Sequence changes in a nanobody designed against FliS

The starting design was a 112-residue nanobody (VHH) modelled against a largely helical face of the flagellar protein FliS from Acidithiobacillus thiooxidans. Every structure and every effect on binding described here was computed rather than measured.

Target sequence: MHHTLKQSARDQSLDSIQETDFSLMQLGLEGVVAYLTRIQNALEHRDYVAKRVAVERAEQLVQHLLLHLGAETQKAVILRLDRLYRYLLLKLARCNMFNDMEALYGCEPIIADLRLEWAIVQGERRDEDVRFSRLIDFDDMLTG

Starting sequence: EVQLVESGGGLVQAGGSLRLSCVASGITIKDSFLAWYRQPPGNERDWVATIFRGKTVSADSVKGRFTVSRDNAKNTLYLQMNSLEPEDTATYYCWDLDNDIWGQGTLVTVSS

Backbone model:
């Protein structure tokens, strides 16, 4: 009985997102982090072939997660998730084009925000009002 | 030569079990992001299950019935399929994202 409210909340927020999608997204984000580590190592060793391959795999995984994000719902959280994934792709593209370590480091807060947003979808909360405001501010063109 | 080869498919009655194998050659899969997909006849390829760093996730349609696992010593990915239903009829593919390679597929047919 204790879990009924969480299940109901997930059902209400998940017309296009199911519990399995949340678990896949969490594991996928672990995969993205592993690829970011490979990109960092490749850049530190000036191995630009390994960097390009690792960036391409990271981009492929992010695009895969994006496709699993439900497109039929226009809920605000789904739109924020979509924007965060697309911003991550932008940072990865900069890493690839310019060997940009700042763009690579910029991926970490995007990943953290993605984890927070997915926790909100699942009905879990962690000081979300402050972090929620940061997510909206982070999408601001001024931080660019 | 780099390849993934699936095996273990076949004809099975509803309620039965099969174990699919995906043997990797020319690559090591232990650190890869690995997945099983399936393509039912006349339909698009659907995600079935994923394993990465010992953690697994399965699609809701197969949760509790299918288990993905990996044997690093044999460089092999497995899909244990229990309580099979006719809706599980499909060609099953393994995918290694790190090496961006798919297997050729193995056909599973579940008869009622």
């Amino acid at each position: 009985m204790h879990h009924t409210l969480k299940q109901s909340a997930r059902d209400q927020s998940l017309d296009s997102i199911q519990e399995t999608d949340f678990s896949l997204m969490q594991l996928g984000l672990e995969g993205v982090v592993a690829y970011l580590t490979r990109i960092q190592n490749a850049l530190e060793h000036r191995d630009y072939v390994a960097k390009r391959v690792a960036v391409e795999r990271a981009e492929q995984l992010v695009q895969h997660l994006l496709l699993h994000l439900g497109a039929e719902t226009q809920k605000a959280v789904i739109l924020r998730l979509d924007r965060l994934y697309r911003y991550l792709l932008l940072k990865l593209a900069r890493c690839n084009m310019f060997n940009d370590m700042e763009a690579l480091y910029g991926c970490e807060p995007i990943i953290a925000d993605l984890r927070l947003e997915w926790a909100i979808v699942q009905g879990e909360r962690r000081d979300e009002d402050v972090r929620f405001s940061r997510l909206i501010d982070f999408d601001d063109m001024l931080t660019g | 030569e780099v390849q993934l080869v699936e095996s273990g498919g076949g004809l099975v009655q509803a309620g039965g079990s099969l174990r699919l194998s995906c043997v990797a050659s020319g690559i090591t899969i232990k650190d890869s992001f690995l997945a099983w997909y399936r393509q039912p006849p006349g339909n698009e390829r659907d995600w079935v299950a994923t394993i990465f760093r010992g953690k697994t996730v399965s699609a809701d349609s197969v949760k509790g019935r299918f288990t993905v696992s990996r044997d690093n010593a044999k460089n092999t990915l497995y899909l244990q399929m229990n309580s099979l239903e006719p809706e599980d009829t499909a060609t099953y593919y393994c995918w290694d994202l790190d090496n961006d390679i798919w297997g050729q597929g193995t056909l599973v047919t579940v008869s009622s």

Numbering runs sequentially along each chain, without an antibody scheme, and residues are the binder's unless marked as the target's.

Phe33 of CDR1 lay against target Leu27, Gly28 and Leu61. In CDR2, Phe52 covered target Leu27, Gly31 and Ala34, Val57 met target Ser23, Leu24 and Leu27, and Lys55 formed a salt bridge with target Glu30. In CDR3, Leu97 rested on target Gln60 and Leu61, while Asp98 engaged target Tyr35, Arg38 and Arg57. The framework also took part, with Tyr37 at target His64 and Trp47 at target Thr20 and Leu24. Each mutant was made from, and compared with, the best design so far, called the reference.

(1) D31E+L97N was predicted to be favorable for binding FliS. Leu97 had offered only nonpolar contact with target Gln60 and Leu61. Asn97 kept that contact and added hydrogen bonds to target Tyr35, Gln60 and the Arg57 backbone, suggesting that an amide suited this partly polar site. Residue 31 in CDR1 only grazed target Arg38 as either acid, so Asn97 was the likelier contributor, though it was not tested alone. Both changes entered the reference.

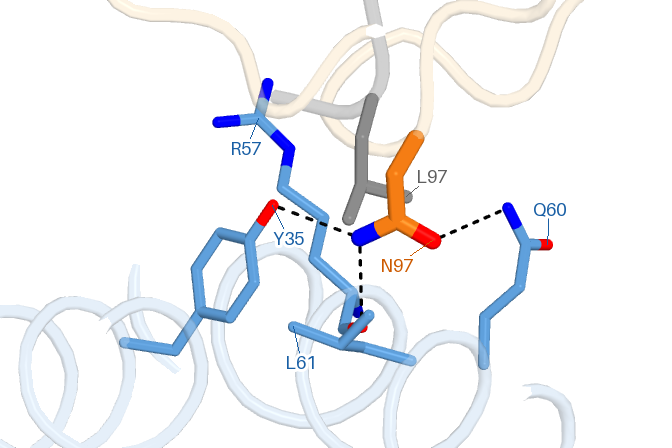
L97N, with the old side chain in gray, the new one in orange, and target Tyr35, Arg57, Gln60 and Leu61 in blue. In every panel, a dashed line is a polar contact in that particular model; only those that persist from model to model count as bonds in the text.

(2) S32N+D100Q rendered the binder less sticky toward the target in the prediction. Ser32 in CDR1 had made no lasting contact, and Asn32 brushed target Tyr35 and Arg57. In CDR3, Gln100 settled against target Gln60, which Asp100 had only skimmed, while elsewhere Phe52 gained contact with target Ala34. These added contacts did not explain the decline, and the reference stood.

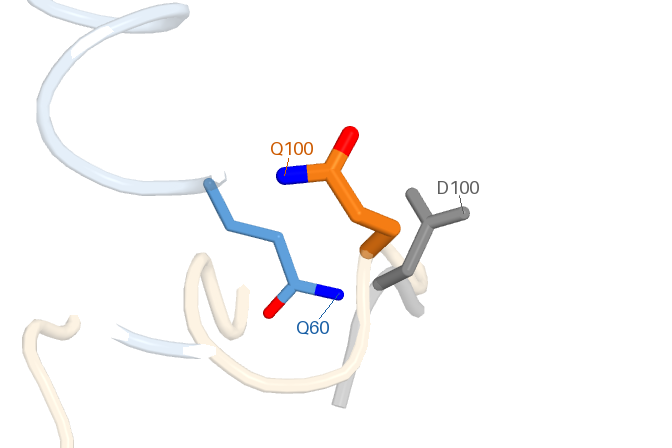
D100Q beside target Gln60, with the old binder laid onto the new pose.

(3) When F33M+F52Y was made, predicted binding fell sharply, and the binder could not be placed reliably. Phe33 had covered target Leu27, Gly28 and Leu61, and Phe52 target Leu27, Glu30 and Gly31. Glycines leave a helix surface open to flat rings, so a flexible methionine or an added hydroxyl may have fitted poorly. Neither change was kept.

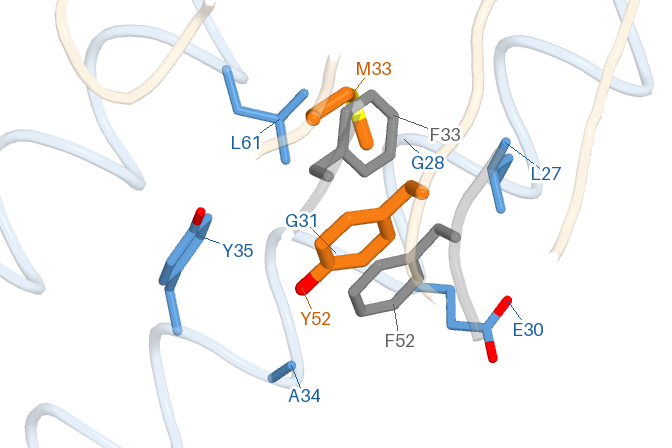
F33M+F52Y near target Leu27, Gly28, Glu30, Gly31 and Leu61.

(4) With A59V+N97F installed, the design was predicted to be a far inferior binder, with no dependable pose. Ala59 in CDR2 had scarcely reached target Thr20. A phenyl ring at position 97 could not reproduce the amide's hydrogen bonds to target Tyr35, Gln60 and the Arg57 backbone, a plausible cause of the loss.

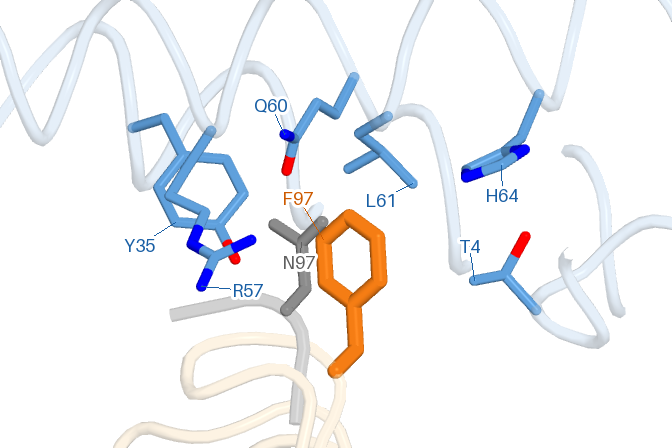
N97F among target Tyr35, Arg57, Gln60, Leu61 and His64.

(5) F33S+D100Y was computed to be strongly unfavorable, and the binding mode became uncertain. Serine was probably too small and polar to replace Phe33 against target Leu27 and Leu61. Tyrosine also added bulk where Asp100 had lightly touched target Gln60, and the two effects could not be separated.

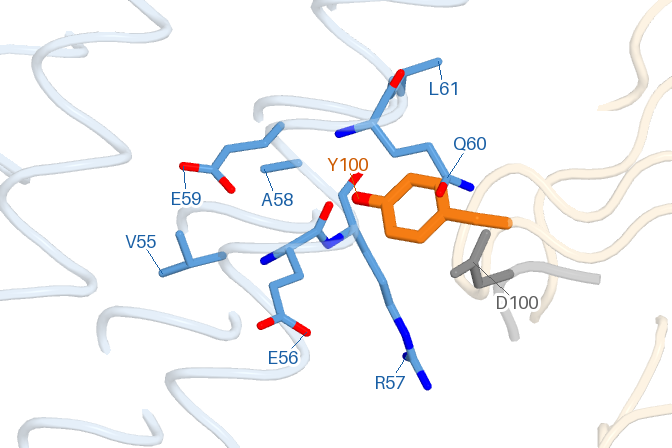
D100Y near target Glu56, Arg57 and Gln60, with the mutant laid onto the reference pose.

(6) F33L+F52L left the modelled binder much less sticky and without a credible placement. Both rings had lain around target Leu27 and its neighboring glycines. Because leucine is also hydrophobic, the result suggested that this patch called for the size or flatness of a ring at one or both positions.

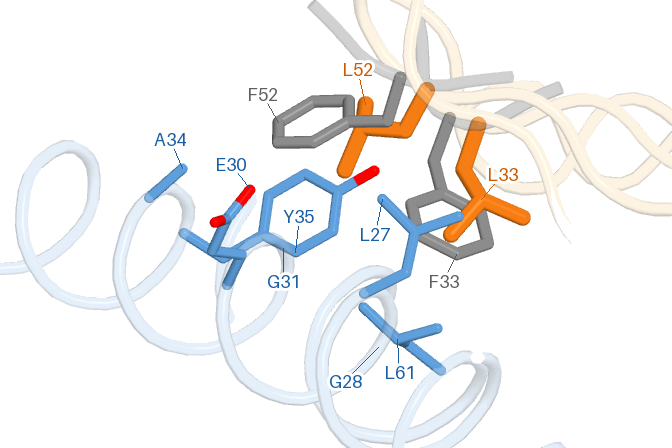
F33L+F52L near target Leu27, Gly28, Gly31, Ala34 and Leu61.

(7) On making R53F+D98E, computed binding dropped steeply. Arg53 in CDR2 had grazed target Ala34, whereas Phe53 found no steady partner. Glu98 kept a hydrogen bond to target Tyr35 but lost the salt bridge to target Arg38, the packing against target Tyr35 and Arg57, and the backbone hydrogen bond to the latter. With the charge at position 98 unchanged, the extra methylene may have spoiled the geometry.

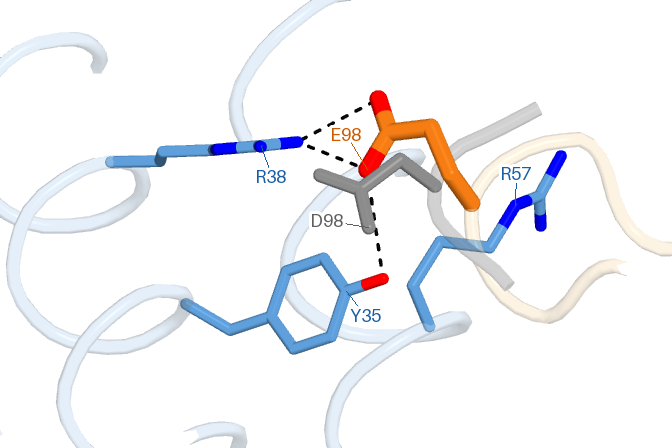
D98E with target Tyr35, Arg38 and Arg57.

(8) Carrying R53H+N97G, the nanobody was expected to be a much poorer binder, and its pose was unresolved. Arg53 had been marginal at target Ala34, while Asn97 had bonded to target Tyr35, Arg57 and Gln60. Glycine removed the amide and may also have loosened CDR3.

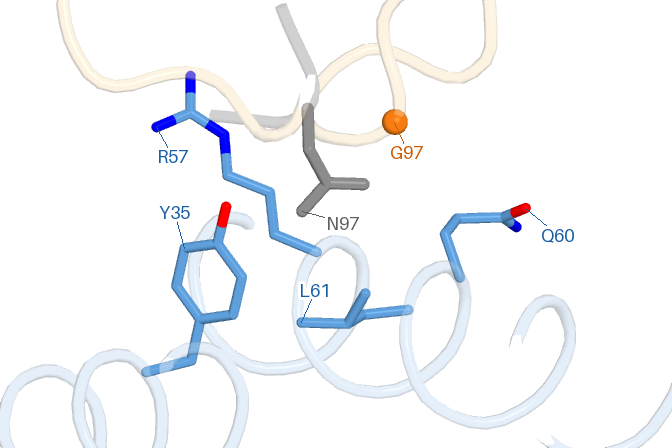
N97G with target Tyr35, Arg57, Gln60 and Leu61.

(9) F52W+D98I was highly unfavorable for predicted binding and gave no trustworthy complex. Tryptophan may have been too large for the place Phe52 occupied over target Leu27, Glu30 and Gly31. Isoleucine lacked the carboxylate with which Asp98 had engaged target Tyr35 and Arg38. Either change could have been responsible.

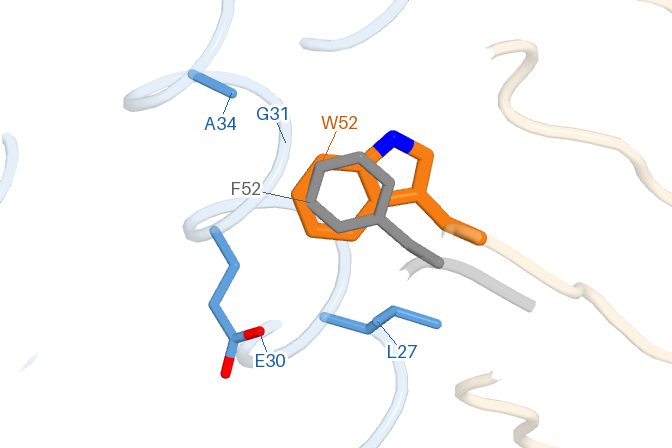
F52W near target Leu27, Glu30, Gly31 and Ala34.

(10) F52I+R53Y made the binder far less sticky in the calculation, leaving its position in doubt. Branched isoleucine probably could not lie over target Leu27 and Gly31 as Phe52 had, although a tyrosine replacing Arg53 near target Ala34 may also have interfered.

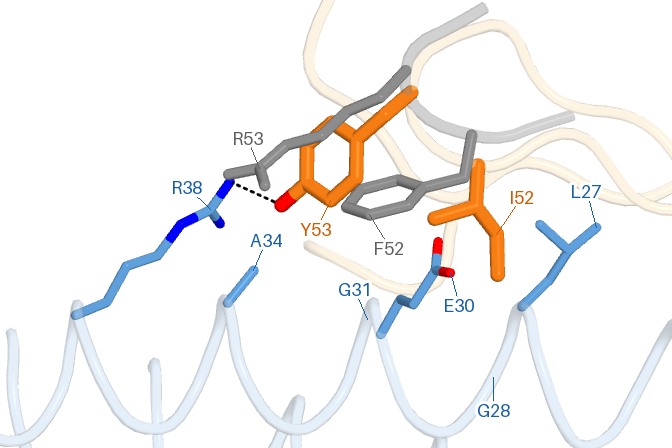
F52I+R53Y near target Leu27, Glu30, Gly31, Ala34 and Arg38.

(11) When R53G+S58A was introduced, predicted binding went up. Gly53 gave up the faint contact with target Ala34, and residue 58, also in CDR2, had no steady contact before or after. Phe52 gained packing against target Ala34, while Asp60 lost its hydrogen bond to target Thr20. The contacts offered no clear explanation, although CDR2 may have settled differently. This mutant became the reference.

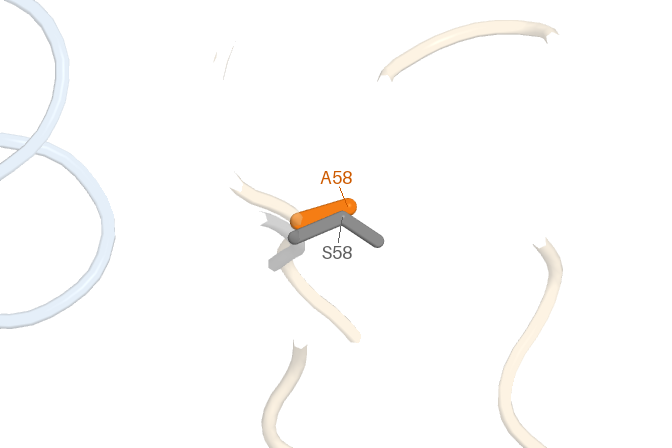
S58A, with no target residue close enough to be drawn.

(12) With F52Q+N97Y in place, the mutant was modelled as a far weaker binder, lacking a reliable pose. Glutamine put a polar group where Phe52 had covered target Leu27, Gly31 and Ala34. Tyrosine put a large ring where Asn97 had hydrogen-bonded among target Tyr35, Arg57, Gln60 and Leu61. Both were plausible mismatches.

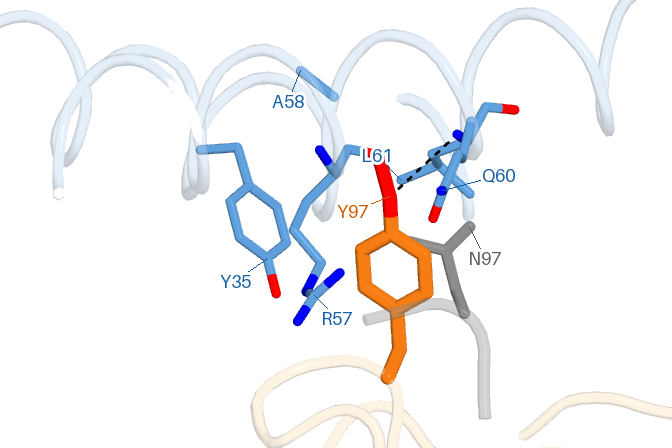
N97Y among target Tyr35, Arg57, Gln60 and Leu61.

(13) F33L+I51V was predicted to be markedly unfavorable. Leu33 still reached target Leu61 but lost the ring's contacts with target Leu27 and Gly28. The binder shifted, and Lys55 no longer lay against target Glu30. Residue 51 in CDR2 had no steady target contact in either form, which pointed to the missing ring, though an indirect effect of Val51 remained possible.

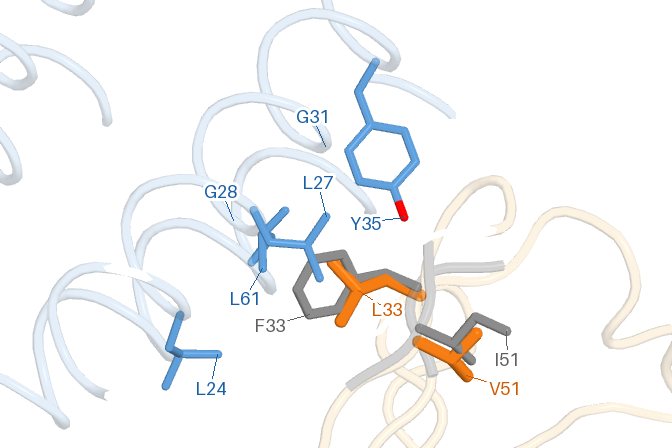
F33L+I51V with target Leu24, Leu27, Gly28 and Leu61.

(14) T50F+V57G rendered the modelled binder stickier toward FliS. In CDR2, Thr50 had touched target Leu27, and Phe50 spanned both target Leu24 and Leu27. Gly57 only skimmed target Ser23, Leu24 and Leu27, giving up valine's firmer packing. The pose moved: Phe33 reached target Gly31, and Trp47 traded target Thr20 for packing and a hydrogen bond with target Asp21, while Asn97 lost its contacts with target Leu61. Removing valine may have made room for the ring to cover the leucines. Both changes were carried into the reference.

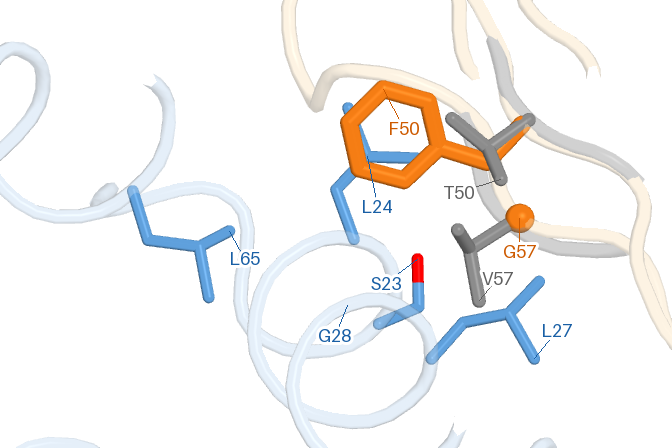
T50F+V57G near target Ser23, Leu24 and Leu27, with the old binder laid onto the new pose.

(15) Once A58L+D100I was made, expected binding went down greatly. The backbone of Ala58 had by then formed a hydrogen bond to target Ser23, whereas Leu58 merely brushed target Ser23 and Leu24. Ile100 stayed against target Arg57 but lost aspartate's hydrogen bond to target Gln60. Bonds from Trp47 to target His68 and from Asn97 to target Gln60 also disappeared, suggesting that added hydrophobicity could not replace these polar contacts.

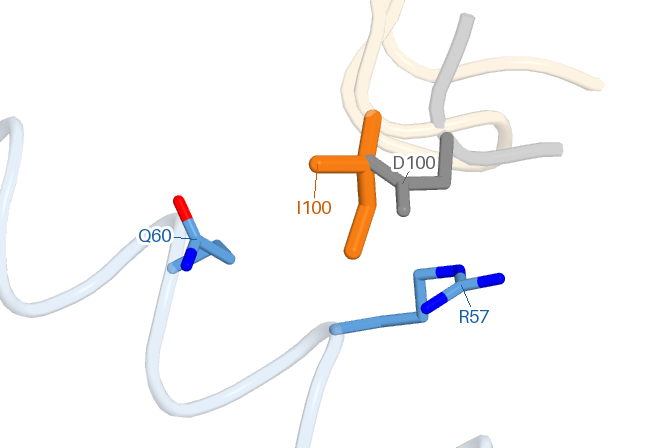
D100I with target Arg57 and Gln60.

(16) With F52S+G57I installed, the design was computed to be a much inferior binder and had no convincing placement. Serine removed the ring lying across target Leu27, Glu30, Gly31 and Ala34. Isoleucine added bulk where Gly57 had sat lightly by target Ser23 and Leu24, possibly crowding Phe50.

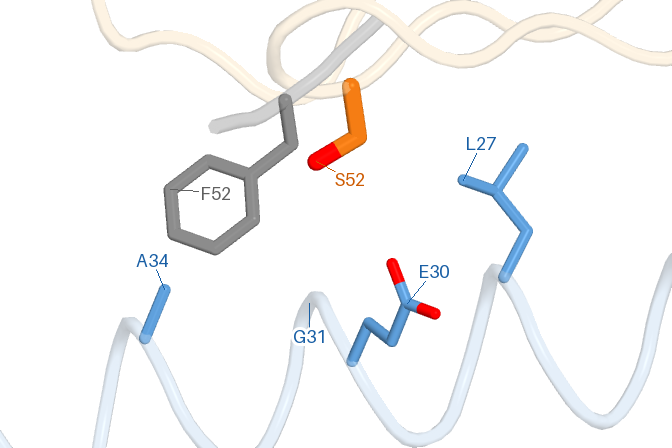
F52S near target Leu27, Glu30, Gly31 and Ala34.

(17) F50Y+G57F was very unfavorable in the prediction, and no firm pose emerged. Tyrosine brought a hydroxyl to the nonpolar contact with target Leu24 and Leu27, and a ring replacing Gly57 may have competed for the same space.

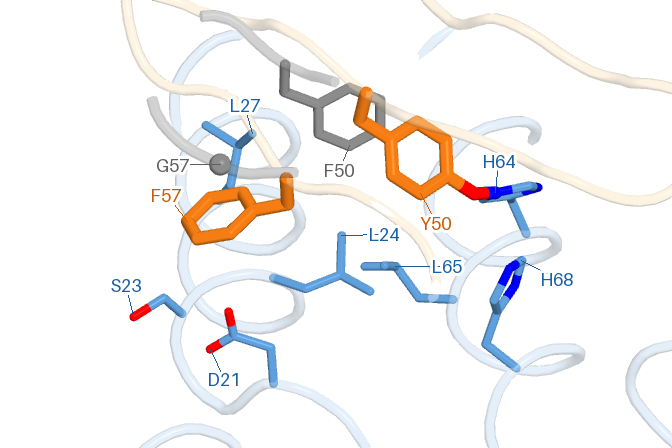
F50Y+G57F near target Ser23, Leu24, Leu27, His64 and Leu65.

(18) T56N+D98T left the binder far less sticky by prediction, with its orientation undetermined. Thr56 in CDR2 had only grazed target Leu27. Asp98 had bonded to target Tyr35, Arg38 and Arg57, and neutral threonine could not keep its salt bridge, making this the likelier cause. The reference was retained.

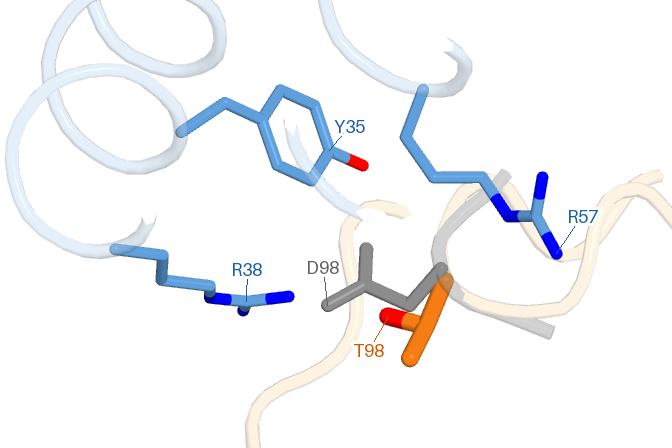
D98T near target Tyr35, Arg38 and Arg57, with the mutant laid onto the reference pose.

The best design was mutant 14, which carried D31E+T50F+R53G+V57G+S58A+L97N and was predicted to bind far better than the starting design, in a confidently modelled complex.

Final sequence: EVQLVESGGGLVQAGGSLRLSCVASGITIKESFLAWYRQPPGNERDWVAFIFGGKTGAADSVKGRFTVSRDNAKNTLYLQMNSLEPEDTATYYCWDNDNDIWGQGTLVTVSS

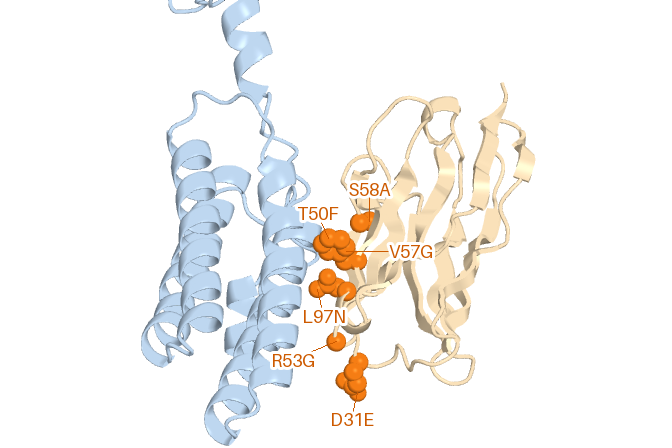
The final complex, with the target in pale blue, the binder in pale orange and the side chains that differ from the start as orange spheres.

Because changes came in pairs, preferences at single positions remained inferences. The predictions favored phenylalanine at binder positions 33, 50 and 52, covering the nonpolar strip of target Leu24, Leu27, Gly28, Gly31 and Ala34. Small residues at 53, 57 and 58 accompanied these rings, and Lys55 paired with target Glu30. Tyr37, Trp95 and Trp102 gathered around target His64, while Trp47 met target Asp21, Leu24, Met25, Leu65 and His68.

Toward target Tyr35, Arg38, Arg57 and Gln60, the predictions favored short polar side chains: asparagine at binder position 97 and aspartate at 98 and 100. They disfavored mutants that replaced Phe33 or Phe52, even conservatively, added bulk at 57 once position 50 was aromatic, put a ring or glycine at 97, lengthened Asp98, or removed the carboxylate at 98 or 100.